# Reading a nanobody interface, swap by swap

A tryptophan, the only one in its chain, sits in a helix of our target, a helix-turn-helix DNA binding domain protein from Caudoviricetes. What kind of binder suits such a protein?

Target: MEDQRVFIMPRRAEGPAGLTTALRQAMDDKEVGVWRLKAACGVSHQTLANLAKGVGGVELKKAERIAAALGVPVGSLFVHKDGAELVGS

Starting nanobody: QVQLVESGGGLVQAEGSLRLSCLVSGDIFDYYVMGWYRQAPGKQREFVARIGAFGKLTYADSVRGRFTISKDNSKKTLYLQMGSLQPEDTAVYYCRLLDYGNYWGQGTQVTVSS

This is the structural model for those sequences.
């Protein structure tokens, strides 16, 4: 029923200009933009852009695909809505 | 599909300035990794400048301090502001979308006379 409800939020991080997301930092570090990430993980470019800005959330399966595309653990990029760590992170 | 169209090239005297533009067609411009490359006659195409998905700037040593890469999301345009131009900067300048590795513009000629 609601097992695909959005539960997973972008992990916050400290950046040079203040708060940002771990996703944004990983994308910058690996020089991977929204277009390449969309091609690799199948998540829409709008969703990816929003997540990188810290807006909204994503279901766990999509979070796992994003992390796999960047070659990092899913917990390094995302947390539960309440801030709890992801299982297996 | 994404298309890249460069403009703003031309003939300029040494120490002059030019601003190159690269218009990006497509659904979204934000968060692309984009850059400028150039190719002088008889030389391999070389990196000039890159702007990361979230604004990180990288320059070739030969242009650092003289060139500035930027973008305007509302105009879907990537820019290269070139200052203190020298004859050695003469080349065809190409816009590139690095996110999608085979997208290049057609190039714009920059010629710097002494």
């Amino acid at each position: 029923m609601e097992d695909q409800r959005v539960f997973i939020m972008p992990r916050r991080a400290e950046g040079p200009a203040g708060l940002t997301t771990a996703l944004r930092q990983a994308m910058d570090d690996k020089e991977v933009g929204v277009w390449r990430l969309k091609a690799a993980c199948g998540v829409s470019h709008q969703t990816l852009a929003n997540l990188a800005k810290g807006v909204g959330g994503v279901e766990l399966k999509k979070a796992e695909r994003i992390a796999a595309a960047l070659g990092v653990p899913v917990g390094s990029l995302f947390v539960h809505k309440d801030g709890a760590e992801l299982v297996g992170s | 599909q994404v298309q890249l169209v460069e403009s703003g090239g031309g003939l300029v005297q040494a120490e002059g300035s030019l601003r190159l533009s690269c218009l990006v067609s497509g659904d979204i411009f934000d968060y692309y990794v984009m850059g400028w490359y150039r190719q002088a006659p008889g030389k391999q195409r070389e990196f000039v400048a890159r702007i990361g998905a979230f604004g990180k700037l990288t320059y070739a040593d030969s242009v650092r301090g003289r060139f500035t890469i930027s973008k305007d999301n509302s105009k879907k345009t990537l820019y290269l502001q070139m200052g203190s131009l020298q004859p050695e900067d003469t080349a065809v300048y190409y816009c590139r979308l690095l996110d999608y590795g085979n997208y290049w513009g057609q190039g714009t000629q920059v010629t710097v006379s002494s």

Residues are numbered sequentially along each chain, without an antibody scheme. Every structure and outcome here is a prediction, with no affinity experiment behind it. Each mutant is built from and compared with the incumbent, the best design so far.

## 1. Phe54Asp

The starting nanobody has no reliable pose, so its contacts are unknown. What happens when Phe54 in its CDR2 becomes a small acid?

Prediction: The mutant underperforms in silico. Its pose is also uncertain, so contacts offer no explanation.

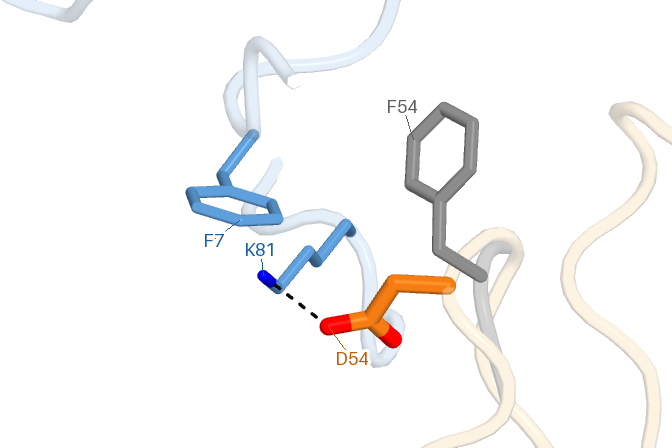
Phe54Asp near target Phe7 and Lys81, with the old binder laid onto the new pose; the old side chain is gray, the new orange and target residues blue. In every panel, a dashed line is a polar contact in that particular model; the text counts only contacts that most of the models share.

## 2. Val33Lys

How does a long, positive lysine compare with the binder's compact Val33 in CDR1?

Prediction: It is inferior by the score, and no dependable pose emerges.

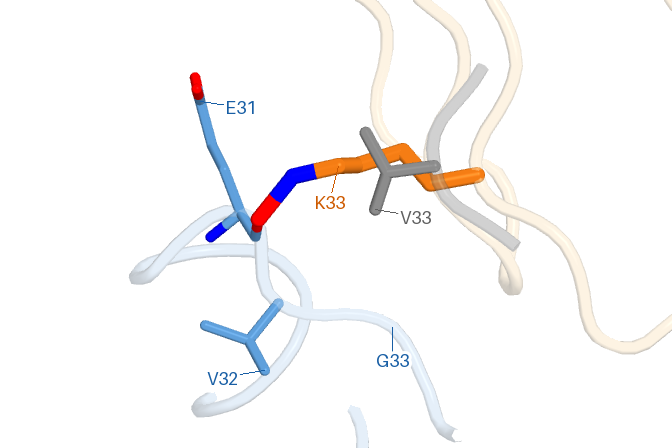
Val33Lys with target Glu31, Val32 and Gly33.

## 3. Val33Ala

What if the same valine shrinks to alanine?

Prediction: This swap is expected to reduce affinity. The docking remains unresolved.

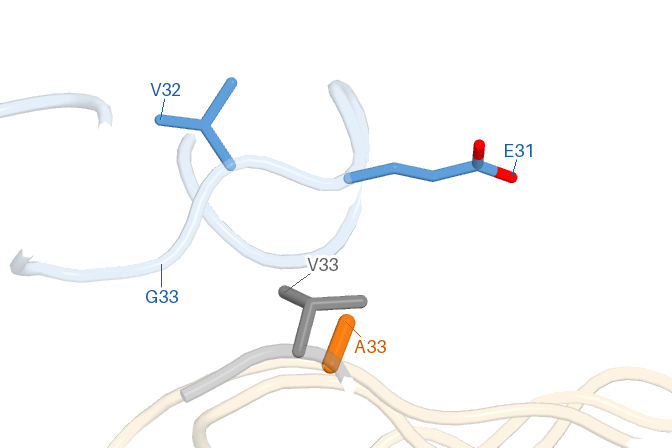
Val33Ala beside target Glu31, Val32 and Gly33.

## 4. Arg50His and Ala53Ile

What follows when CDR2 trades an arginine for histidine and an alanine for the bulkier isoleucine?

Prediction: The mutant is predicted to bind more weakly. With paired swaps and no trustworthy pose, neither can be singled out.

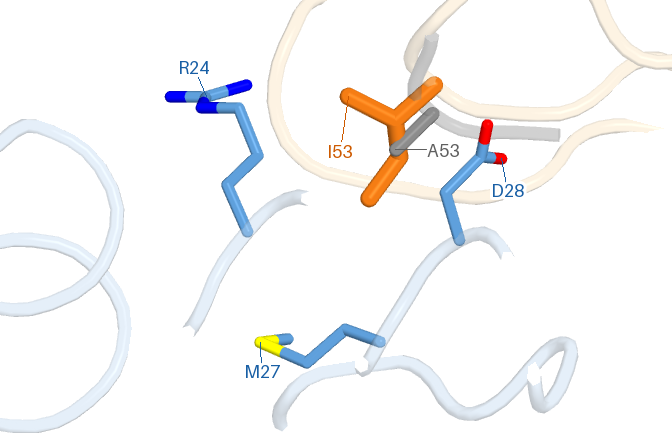
Ala53Ile near target Arg24, Met27 and Asp28, with the old binder laid onto the new pose.

## 5. Tyr100His

Does it matter if the binder's Tyr100, in CDR3, becomes a smaller, polar ring?

Prediction: The two are about level by the score. The pose is still unsettled, and the starting design stays.

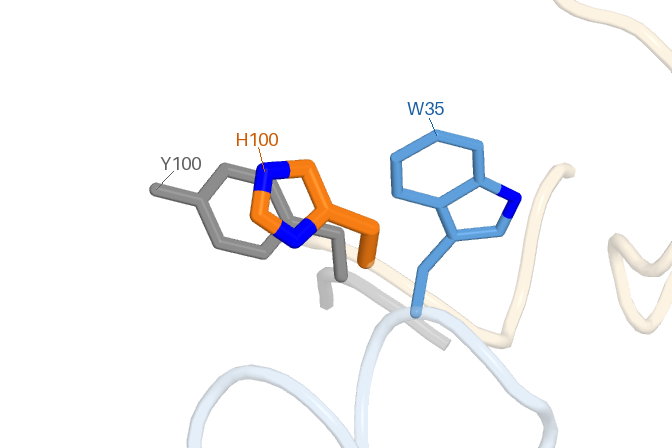
Tyr100His with target Trp35.

## 6. Val33Asn

How does a neutral, polar amide fare in place of the binder's Val33?

Prediction: Asparagine underperforms in silico, again without a credible pose. Val33 may offer something that lysine, alanine and asparagine lack, but contacts cannot tell us what.

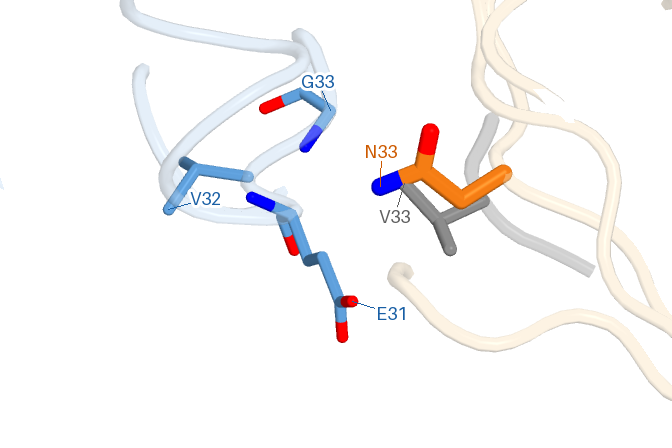
Val33Asn next to target Glu31, Val32 and Gly33.

## 7. Thr58Arg and Tyr100Phe

Neither old residue has a known partner. What comes of adding a positive charge to CDR2 while removing a hydroxyl from CDR3?

Prediction: The mutant outperforms the start in silico and becomes the incumbent.

Now we have a credible pose. Binder Arg58 packs against target Glu31, forms a salt bridge with it, and hydrogen-bonds to the backbone of Asp28 and Asp29. Binder Phe100 rests on target Trp35. Arginine suits an acidic patch and phenylalanine an aromatic surface, but this mutant alone cannot divide the credit.

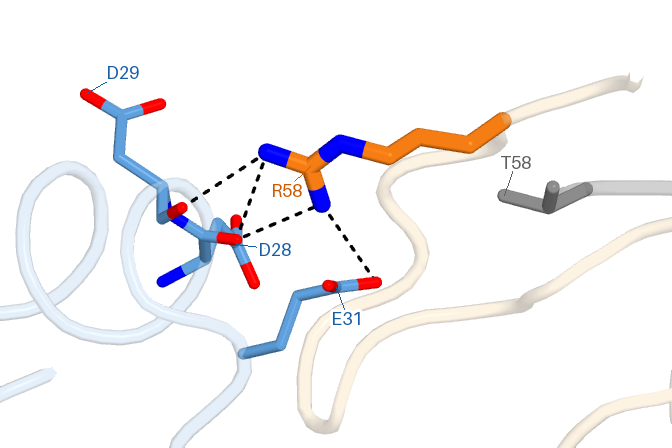
Thr58Arg with target Asp28, Asp29 and Glu31.

## 8. Asp30Asn

Binder Asp30, in CDR1, makes a backbone hydrogen bond with target Trp35. What does removing its charge do?

Prediction: The swap is expected to enhance affinity and is carried forward.

Asn30 only grazes target Val34 and Trp35. Its neighbor Phe29 takes up a backbone hydrogen bond to Trp35 and packs against Trp35 and His45, while binder Tyr32 leaves Trp35. The benefit probably comes from the loop resettling.

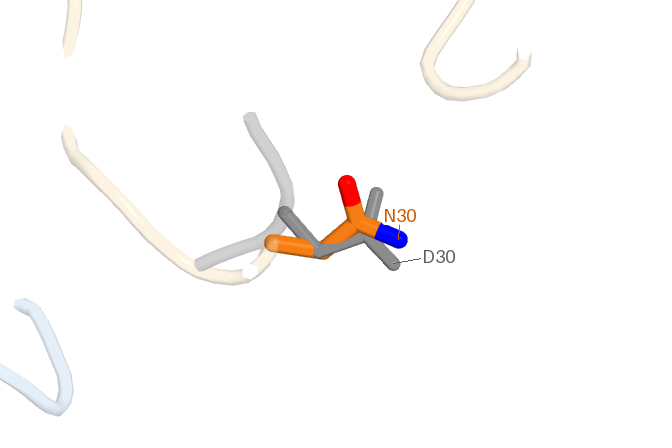
Asp30Asn, with no target residue close enough to be drawn.

## 9. Phe54Trp

In the incumbent, binder Phe54 lies against target Arg24, Met27, Asp28 and Ala52, with backbone hydrogen bonds to Arg24 and Asp28. What would a larger ring do here?

Prediction: This mutant is predicted to bind far more tightly, and it takes over as incumbent.

Trp54 keeps those packing partners and reaches target Ala49 and Lys53, though the hydrogen bond to Arg24 goes. Binder Ala53 and Gly55 join it in backbone hydrogen bonding to Asp28, and Tyr32 returns to target Trp35. The broader indole likely covers the surface between the helices more fully and seats the whole CDR2 turn.

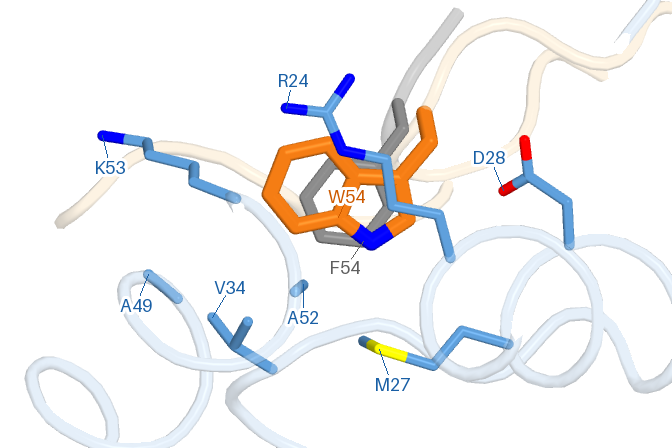
Phe54Trp among target Arg24, Met27, Asp28, Val34, Ala49, Ala52 and Lys53.

## 10. Lys56Tyr

Binder Lys56, in CDR2, forms a salt bridge with target Asp29, packs against Asp28 and makes a backbone hydrogen bond to it. How does tyrosine compare?

Prediction: It is far inferior by the score.

Tyr56 preserves the Asp28 contacts but cannot form the salt bridge. Hydrogen bonds from binder Arg58 and Asp99 to the backbone of target Asp28 and Val34, respectively, also disappear. The positive charge seems to matter more than bulk.

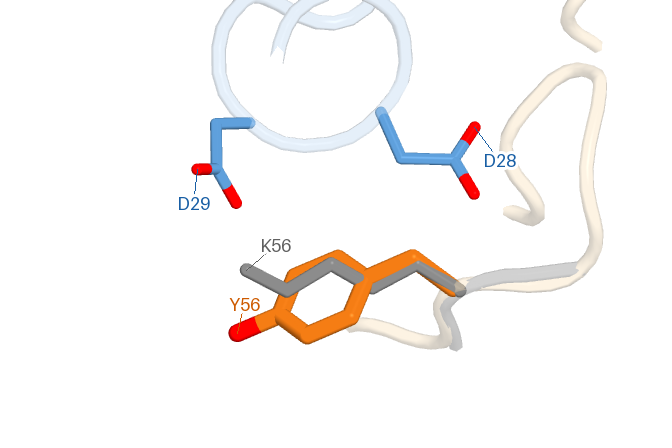
Lys56Tyr with target Asp28 and Asp29.

## 11. Arg58Thr

Binder Arg58 engages target Glu31 and the backbone of Asp28 and Asp29. What if threonine returns while Phe100 stays?

Prediction: The reversal is expected to reduce affinity sharply.

Thr58 scarcely reaches Glu31. Binder Val33 also loses Glu31, and binder Asp99 its bond to the target's Val34 backbone. This isolates the arginine's value in the current design, probably a matter of reach, charge and hydrogen-bond donors together.

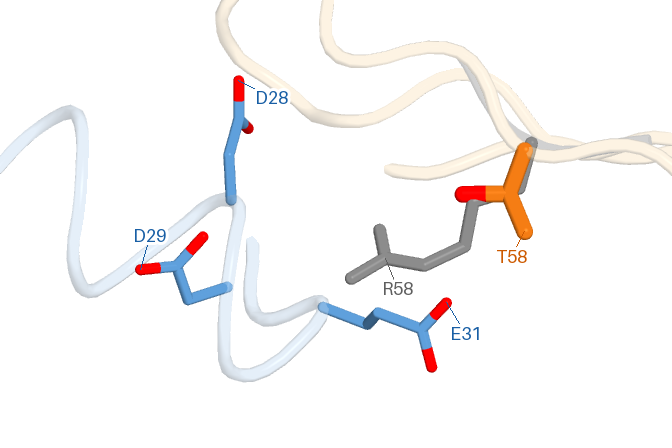
Arg58Thr beside target Asp28, Asp29 and Glu31.

## 12. Lys56Ile

Binder Lys56 still bridges to target Asp29 and holds Asp28. What does a branched hydrocarbon do in its place?

Prediction: It underperforms by a wide margin in silico.

Ile56 packs against Asp28, but both the salt bridge and the backbone hydrogen bond are gone. As with tyrosine, an uncharged side chain appears ill suited to these aspartates.

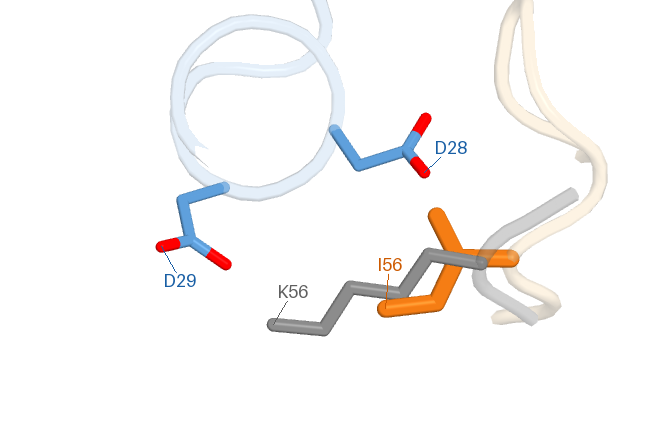
Lys56Ile with target Asp28 and Asp29.

## 13. Arg50Pro and Leu98Met

Binder Arg50 packs against target Glu31 and forms a salt bridge with it, while Leu98 in CDR3 just brushes target Arg36. What happens with proline and methionine?

Prediction: The mutant is predicted to bind much more weakly.

Pro50 hardly touches Glu31, and Met98 is as peripheral as leucine was. Binder Arg58 loses its bonds to the target backbone, and Tyr32 slips off target Trp35. The missing charge and a backbone strained by proline are plausible causes, though the swaps are not separated.

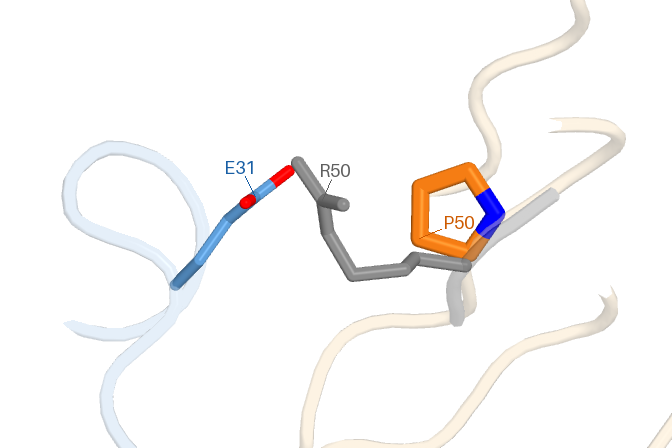
Arg50Pro with target Glu31.

## 14. Trp54Asp

Binder Trp54 spans target Arg24, Met27, Asp28, Ala49, Ala52 and Lys53. How does aspartate fare among these basic, acidic and nonpolar neighbors?

Prediction: The mutant is far inferior by the score.

No reliable pose survives. Aspartate probably leaves the nonpolar surface uncovered and brings like charge close to Asp28. Both swaps to aspartate here point to a need for a large ring.

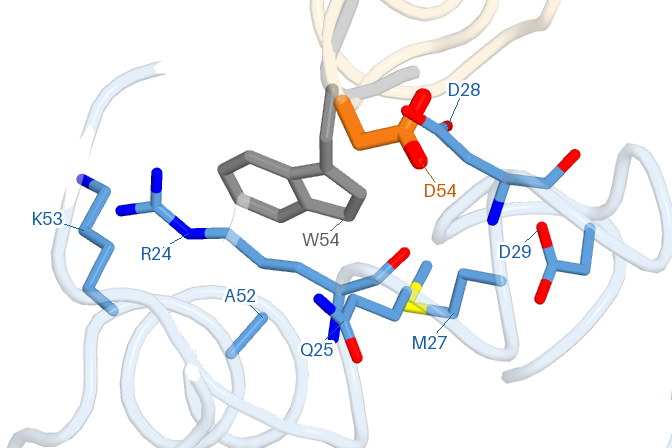
Trp54Asp laid onto the earlier design's pose, near target Arg24, Met27, Asp28, Ala52 and Lys53.

## 15. Gly52Arg

Binder Gly52, in CDR2, makes only glancing contact with target Asp28. What does an arginine do so near that acid?

Prediction: It is expected to reduce affinity greatly.

The docking becomes uncertain. Perhaps there is no room for the side chain, or the turn needs glycine's flexibility; complementary charge alone seems insufficient.

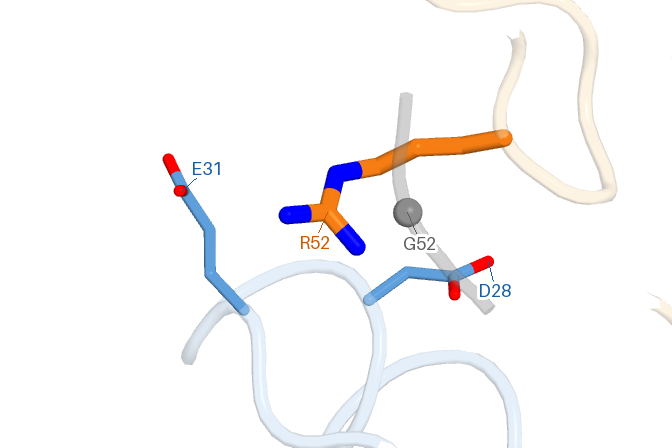
Gly52Arg with target Asp28 and Glu31.

## 16. Arg50Lys and Lys56Asn

Binder Arg50 and Lys56 form salt bridges with target Glu31 and Asp29, respectively. What if the first keeps its charge as lysine and the second becomes a neutral amide?

Prediction: The pair heavily underperforms in silico.

The model no longer places the nanobody with confidence. Losing charge at position 56 fits the earlier swaps there, but we cannot tell whether lysine alone would serve at position 50.

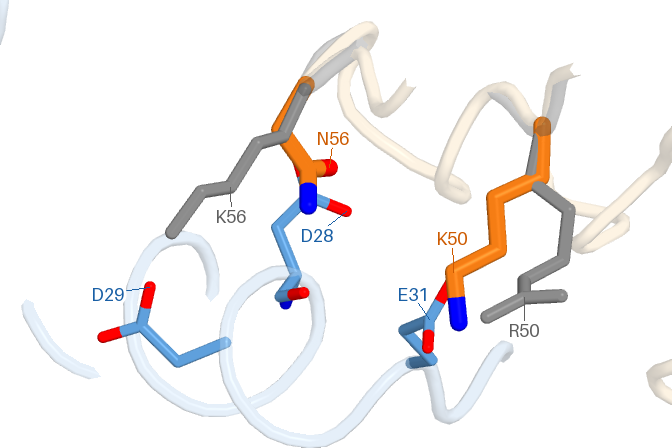
Lys56Asn and Arg50Lys laid onto the earlier design's pose, near target Asp28, Asp29 and Glu31.

## 17. Val33Pro

In the incumbent, binder Val33 packs against target Glu31 and Val32. What does proline's ring do at this CDR1 position?

Prediction: The mutant is superior by the score and becomes the incumbent.

Pro33 touches only Val32, and binder Tyr32 leaves target Trp35, so contacts do not explain the gain. Proline may steady the loop while keeping valine-like nonpolar bulk. Lysine, alanine and asparagine offer neither, although they were tried in the starting design.

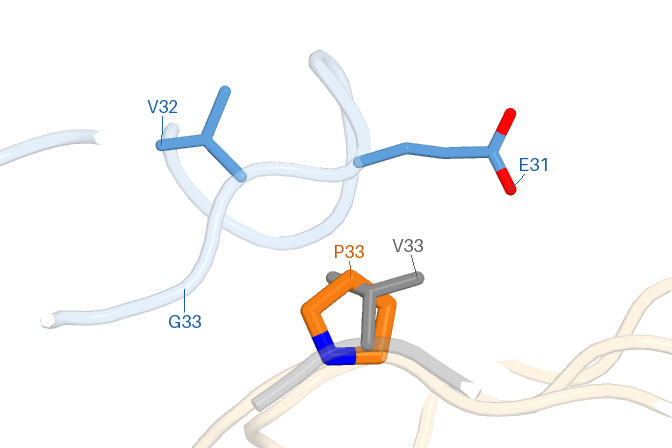
Val33Pro with target Glu31, Val32 and Gly33.

## What does this target want?

The best design carries Asp30Asn, Val33Pro, Phe54Trp, Thr58Arg and Tyr100Phe. It has a confidently modelled interface and far outperforms the start in silico.

Final nanobody: QVQLVESGGGLVQAEGSLRLSCLVSGDIFNYYPMGWYRQAPGKQREFVARIGAWGKLRYADSVRGRFTISKDNSKKTLYLQMGSLQPEDTAVYYCRLLDFGNYWGQGTQVTVSS

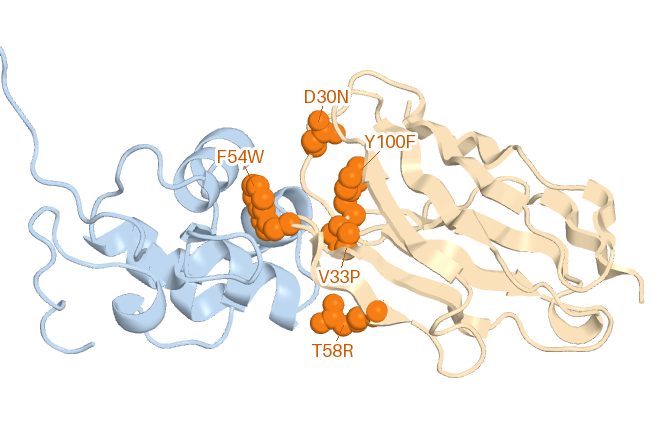
The whole final complex, with the target pale blue, the binder pale orange and side chains that differ from the start as orange spheres.

The predictions favor a large aromatic at binder position 54, tryptophan over phenylalanine, covering the helical surface around target Met27 and Ala52. Beside it they favor positive side chains facing the acidic patch: Lys56 for target Asp29, and Arg58 for Glu31 and the nearby backbone. Binder Arg50 also pairs with Glu31, though it was never changed alone.

Around target Trp35, the model places nonpolar binder residues Ile28, Phe29 and Phe100. Binder Asp99 hydrogen-bonds to the target backbone from Gly33 through Arg36, and Tyr31 bonds to target Val34 and Lys53. Apart from position 100, these were never varied. In CDR1, the predictions prefer neutral Asn30 and rigid Pro33.

They disfavor aspartate at binder position 54, uncharged residues at 56, short threonine at 58, and bulky arginine in place of Gly52.